# Mutational analysis of a minibinder against a Kallipyga GIY-YIG nuclease family protein

A lone glutamate lies among the lysines, arginines and tyrosines of the site studied here, on a GIY-YIG nuclease family protein from Kallipyga. An 89-residue minibinder faced this site with its second and third helices and the loop between them. Every structure and effect was computed, not measured, with each outcome resting on how a predicted interface scored.

Target sequence: MLNEKKTYTTYILKCSDGTYYTGYARSLEDRIRLHQEGRGAKYTRSRRPVRLAASWPFSSRSTAMKLEAAIKKCSHKEKEVLVQKKPSPKQMEEDFLKNNKSCS

Starting design: MSLLEKAVNILKKGVIEVNEGDFTKDWLNYLNEVGNDPEGFAHGMKGGMTEEDIVDDLLIEFKEAVEELPKKSQKKLLKTIKKVEKLLQ

Co-folded model of the target and the binder:
Amino acid sequence: MLNEKKTYTTYILKCSDGTYYTGYARSLEDRIRLHQEGRGAKYTRSRRPVRLAASWPFSSRSTAMKLEAAIKKCSHKEKEVLVQKKPSPKQMEEDFLKNNKSCS
Amino acid sequence: MSLLEKAVNILKKGVIEVNEGDFTKDWLNYLNEVGNDPEGFAHGMKGGMTEEDIVDDLLIEFKEAVEELPKKSQKKLLKTIKKVEKLLQ
């Protein structure tokens, strides 16, 4: 049996206009490639080049999607803090999903 | 009904119809978050996301997620995807 991981990654991209885009993906590398090629989201297409600013891998799609939703509600400044501090996946889950914390 | 409300309702109906366990539960929860607080989903972006941007974003993630499902469910959700894509014309 191959050691194939099921991973769902919540991520933040920094766009060329200085804004942050939040998403989740099964293959982060493939998803970033699509964004850079203009085959990703409409938001990022007009704001290329983009770069990966932070990412958090999980084994649960539910966790990754819930975290994405929580981060999308964060302000620009709050996202800046996440990008600088890069809390662990476990810390993110505890802070945003178990403690019912919103950004701010 | 707004563009976003129409899209969310179409996606919800599709995921309920295929009844694919955790996939259905995860997507219903996510779609409820989007529908209940669309401005929160755009919060923190310079200039904000339009409803079209949010719907486009949903489709990109949804299409990837659908690929994990059995082919019968993928075929049904292709119809759902096409309905949402028509909203973006």

Each trial introduced one binder mutation into the reference, the best design up to that point.

## 1. D26W

D26W scored far below the starting design. In helix 2, the binder's Asp26 had formed a salt bridge with target Arg61 and rested against Ser62. Tryptophan lay against target Met65 and Lys66 instead, and the binder's Tyr30 lost its hydrogen bond to target Glu68, suggesting that the large ring disturbed its neighbours.

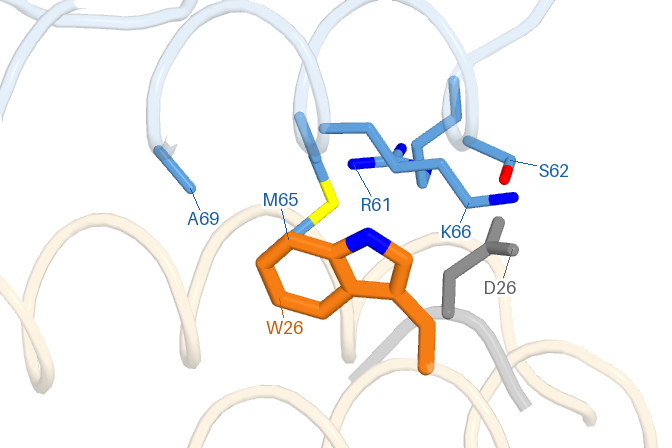
D26W near target Arg61, Ser62, Met65 and Lys66, with the old side chain in gray, the new one in orange and target residues in blue. Only one of the repeated predictions is pictured each time, with dashes for its possible hydrogen bonds; some don't hold up in repeat predictions, and the text doesn't count them.

## 2. D26Y

D26Y was also predicted to impair binding severely. Tyrosine touched target Ser62 and Met65, but the salt bridge and the hydrogen bond from binder Tyr30 again disappeared. Both aromatic rings appeared too bulky for this position.

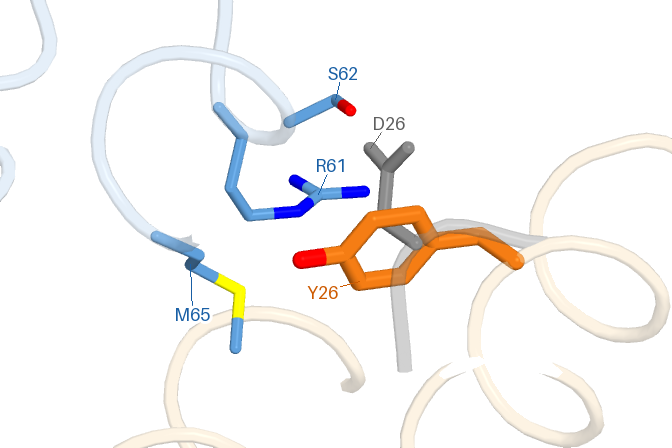
D26Y beside target Arg61, Ser62 and Met65.

## 3. D57Y

D57Y scored below the reference. Asp57, in binder helix 3, had hydrogen-bonded to target Tyr21 and paired with Lys72, whereas tyrosine merely leaned on Lys72. These polar bonds probably outweighed the cost of holding an acid near target Glu68.

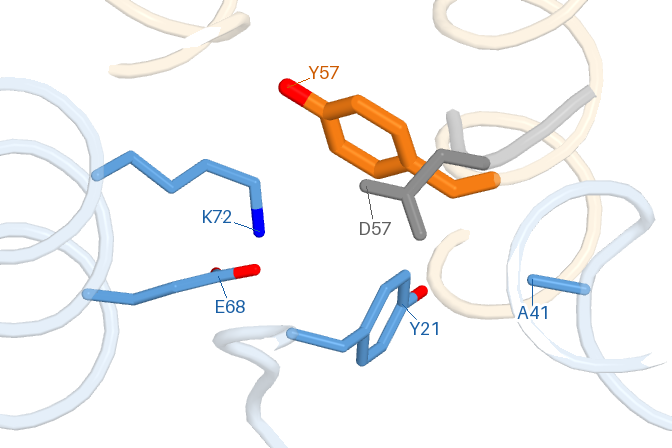
D57Y with target Tyr21, Glu68 and Lys72.

## 4. D56L

Predicted binding was impaired by D56L. The binder's Asp56, also in helix 3, had lain against target Lys42 and hydrogen-bonded to its backbone. Leucine's side chain cannot form such a bond, and it made no lasting contact with the target.

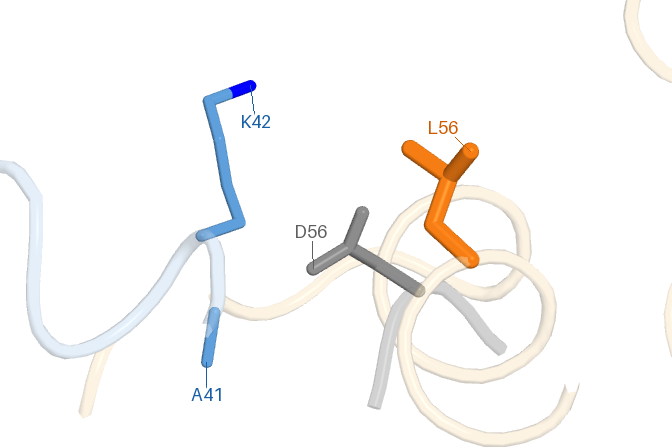
D56L next to target Ala41 and Lys42.

## 5. E64Q

E64Q scored about level with the reference and was not retained. The helix 3 glutamate had formed a salt bridge with target Arg31 and a hydrogen bond to the Arg26 backbone. Glutamine lost the former, kept the latter and added a bond to the target's Tyr24 backbone, which may have compensated.

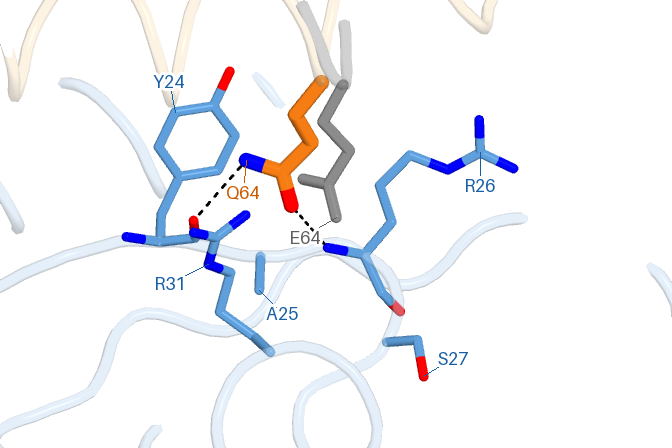
E64Q among target Tyr24, Ala25, Arg26 and Arg31.

## 6. D56E

D56E fell below the reference. The longer acid still touched target Lys42 and reached a salt bridge with Arg45, but like leucine it lacked the backbone hydrogen bond. Aspartate's short reach therefore seemed to matter more than charge alone.

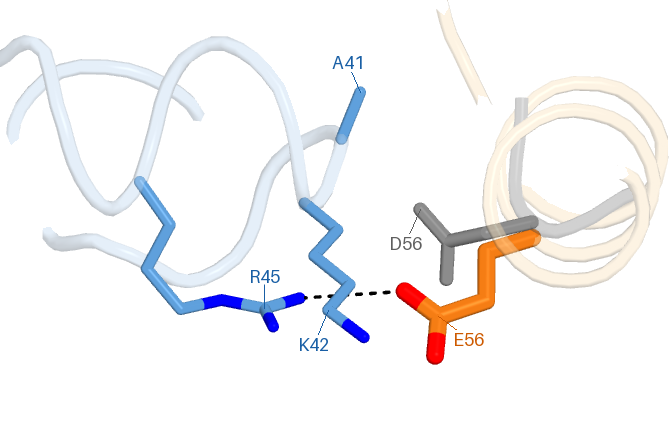
D56E with target Ala41, Lys42 and Arg45.

## 7. F41E

F41E left predicted binding essentially unchanged and was set aside. Phe41, in the binder's loop, had rested on target Ala69, Lys72 and Lys73, while glutamate only grazed the two lysines. General attraction to this positive patch may have offset the lost packing.

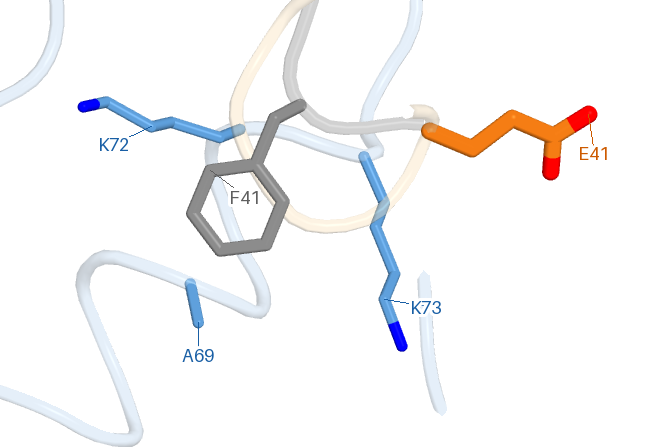
F41E facing target Ala69, Lys72 and Lys73.

## 8. E61H

E61H was predicted to improve binding and became the reference. Like the glutamate it replaced in helix 3, histidine lay against target Tyr24 and hydrogen-bonded to its backbone. It did so without placing a negative charge near target Glu68, a plausible source of the gain. Elsewhere, binder Asp53 gained a salt bridge with target Lys42, and binder Ala65 met target Arg61. The binder's Asp26 exchanged its salt bridge for a hydrogen bond to target Ser62, so that bridge was evidently dispensable.

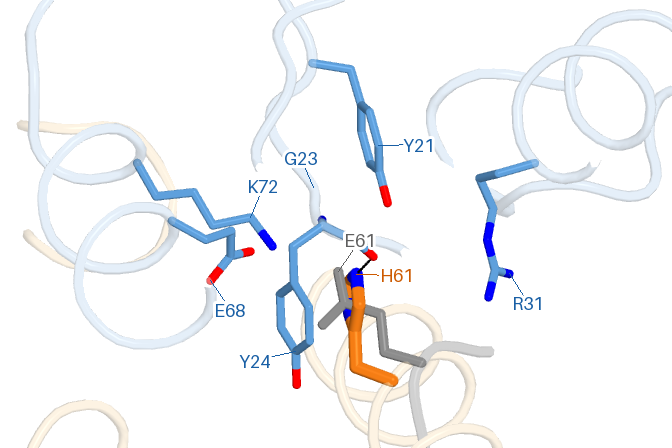
E61H near target Tyr21, Tyr24 and Glu68.

## 9. Y30F

Y30F scored far below the new reference. Phenylalanine preserved the packing of this helix 2 residue on target Met65 and Ala69, but had no hydroxyl to bond with Glu68. The size of the loss suggested that this target carboxylate needed a polar partner.

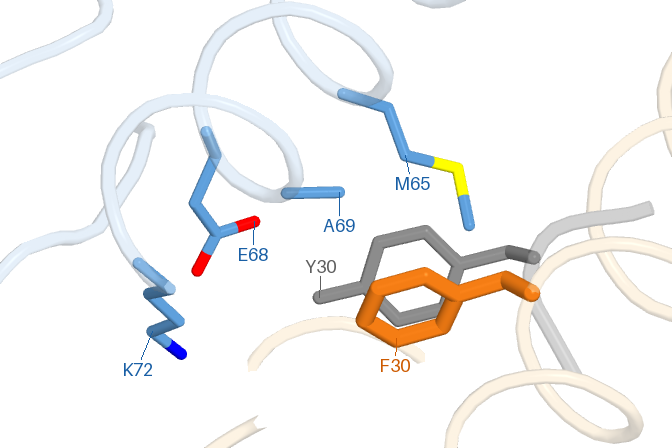
Y30F beside target Met65, Glu68 and Ala69.

## 10. M45E

M45E scored above the reference and was carried forward alongside E61H. The binder's loop methionine had no persistent target contact in the reference. Glutamate settled against target Thr19 and Tyr20, hydrogen-bonded to the Tyr20 backbone and to His76, and formed a salt bridge with Lys79. A carboxylate suited this cluster of donors and positive charge, and probably anchored the loop.

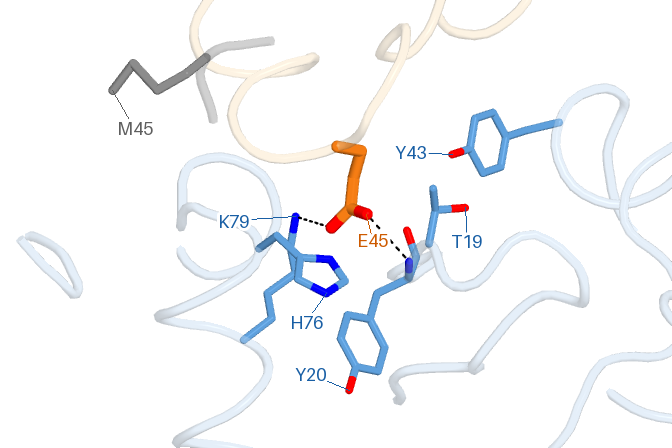
M45E with target Thr19, Tyr20, His76 and Lys79, the old binder being overlaid on the new pose.

## 11. A65I

A65I was predicted to impair binding strongly. Ala65, in binder helix 3, had touched only target Arg61. Isoleucine also reached target Tyr24, while binder Glu64 lost its packing on target Arg26. The branched side chain may have crowded a close approach between the proteins.

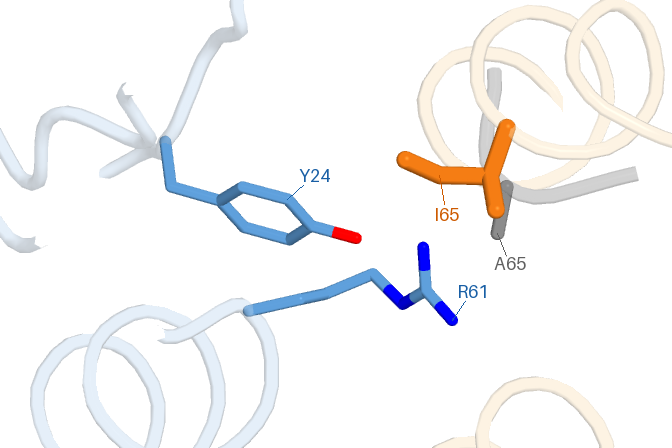
A65I against target Tyr24 and Arg61.

## 12. A65E

A65E likewise scored far below the reference. Glutamate added a hydrogen bond to target Tyr24 and a salt bridge with Arg61, yet binder Tyr30 lost contact with target Ala69, and binder Asp53 with target Lys42 and Tyr43. Both replacements for alanine pointed to limited room, regardless of polarity.

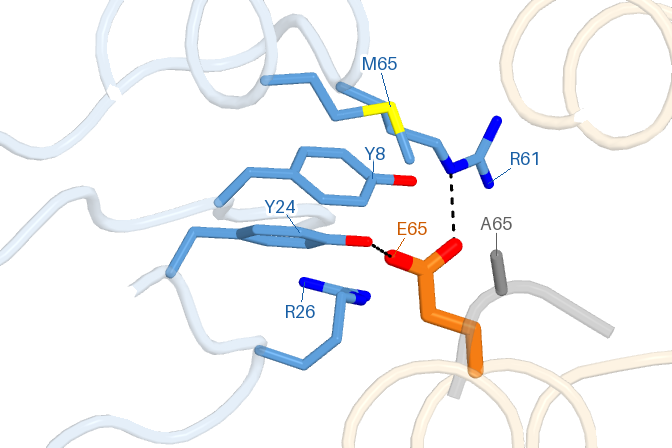
A65E among target Tyr24, Arg26 and Arg61.

## 13. F41Y

F41Y ranked below the reference. Of the phenylalanine's three target partners, tyrosine kept Lys72 and lost Ala69 and Lys73. Because glutamate had given up more packing without penalty in an earlier reference, these contacts did not fully explain the decline.

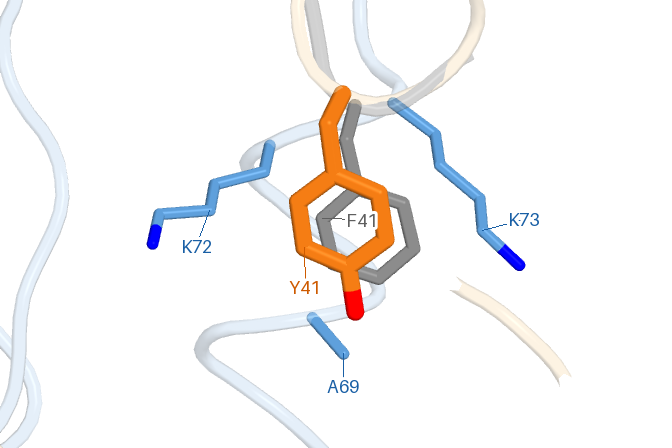
F41Y facing target Ala69, Lys72 and Lys73.

## 14. E33Y

Predicted binding was greatly impaired by E33Y. The helix 2 glutamate had formed a salt bridge with target Lys73, which tyrosine replaced with packing on Ala69 and Lys73. Although binder Asp37 took up a bridge to the same lysine, an acid at position 33 itself appeared to be preferred.

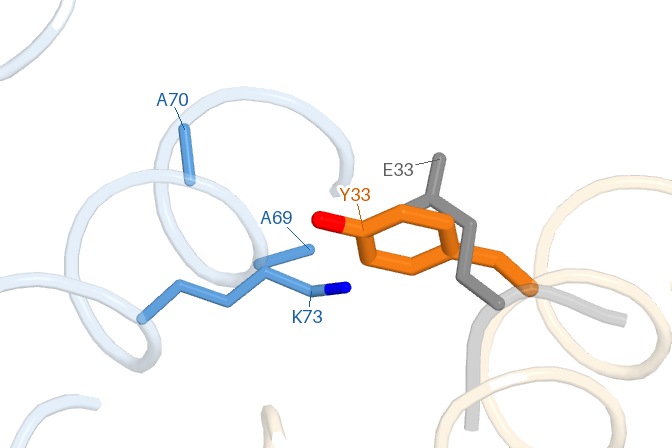
E33Y near target Ala69 and Lys73.

## 15. F23I

F23I scored far below the reference. Phe23, in binder helix 2, had no stable target contact by this stage, and isoleucine only brushed target Arg61. Binder Glu52 lost its salt bridge with target Lys42, and binder Ala65 its contact with Arg61. Local contacts could not explain the drop, although the ring may have supported the binder's own fold.

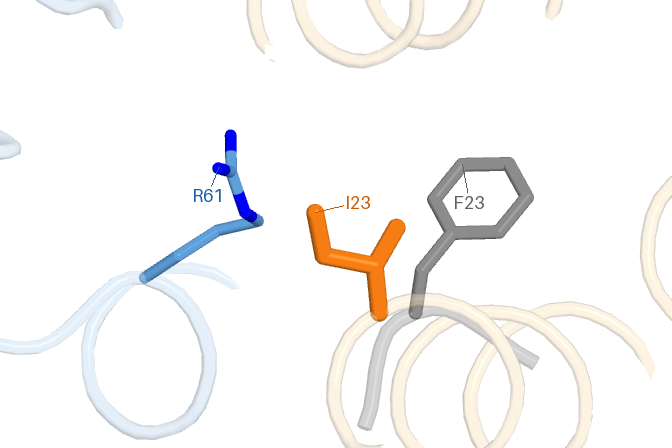
F23I beside target Arg61.

## 16. E67K

E67K was predicted to impair binding. The helix 3 glutamate had paired with target Arg26, whereas lysine found no steady partner, and binder Glu68 no longer packed on that arginine. The charge reversal probably replaced attraction with repulsion.

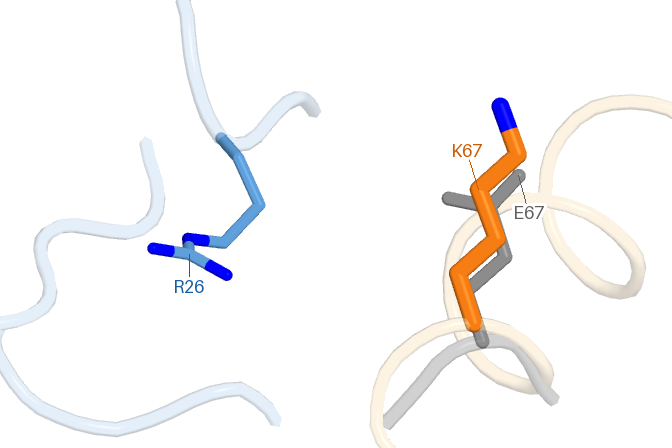
E67K next to target Arg26.

## 17. Y30R

Y30R scored above the reference and was retained. Arginine maintained the packing on target Met65 and Ala69 and replaced tyrosine's hydrogen bond to Glu68 with a salt bridge, despite the nearby positive charge of target Lys72. The binder's His43 also gained hydrogen bonds involving the backbone with target Lys72 and Lys79. Together with Y30F, this suggested that engaging the target's carboxylate mattered more than having an aromatic ring.

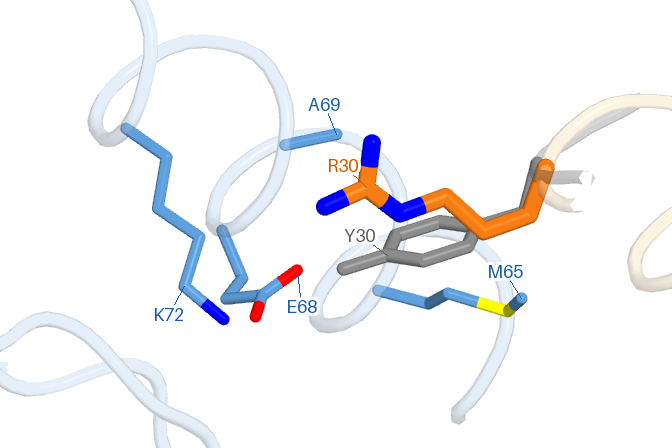
Y30R with target Met65, Glu68, Ala69 and Lys72.

## 18. A42V

A42V scored below the reference. The binder's loop alanine had lightly touched target Lys72 and Lys79, and valine grazed only Lys72. The adjacent binder His43 lost its backbone-to-backbone bond with Lys72, perhaps because the branched residue altered the loop's shape.

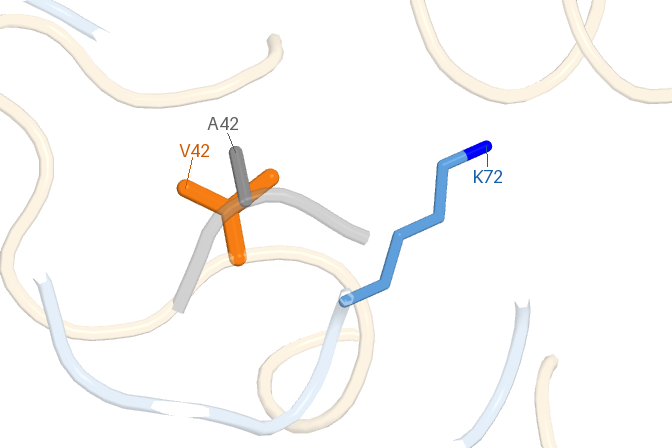
A42V near target Lys72.

## The final design and the target's preferences

The best design combined E61H, M45E and Y30R. It scored far above the starting design, and its interface was predicted with confidence.

Final design: MSLLEKAVNILKKGVIEVNEGDFTKDWLNRLNEVGNDPEGFAHGEKGGMTEEDIVDDLLIHFKEAVEELPKKSQKKLLKTIKKVEKLLQ

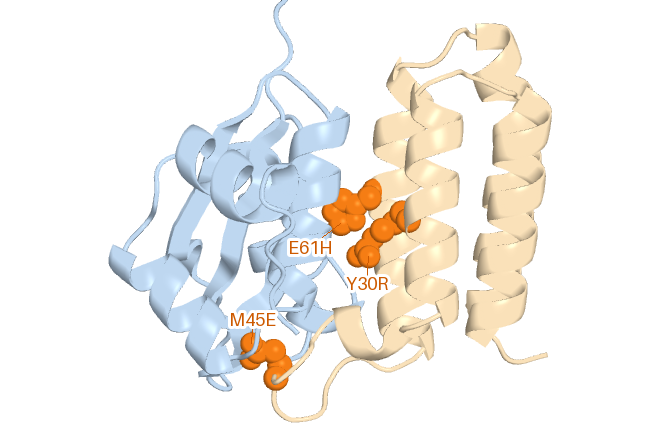
The final complex, with the target in pale blue, the binder in pale orange and side chains that differ from the start as orange spheres.

The predictions favored a largely acidic binder face, adjusted around the target's Glu68. Near that residue, binder position 30 did best with arginine, which could both pack and form a salt bridge, and position 61 did better with histidine than with an acid. Elsewhere they favored glutamate at binder position 45 for target Tyr20, His76 and Lys79, at 33 for Lys73, and at 67 for Arg26. Aspartate was preferred at binder position 56 for the target's Lys42 backbone, and at 57 for Tyr21 and Lys72. Position 64 accepted either glutamate or glutamine, and position 41 phenylalanine or glutamate.

The predictions disfavored aromatic replacements for the binder's acids at 26, 33 and 57, tyrosine at 41, and larger side chains in place of Ala42 and Ala65. They also argued against isoleucine in place of binder Phe23, a positive charge facing target Arg26, and leaving target Glu68 without a polar partner.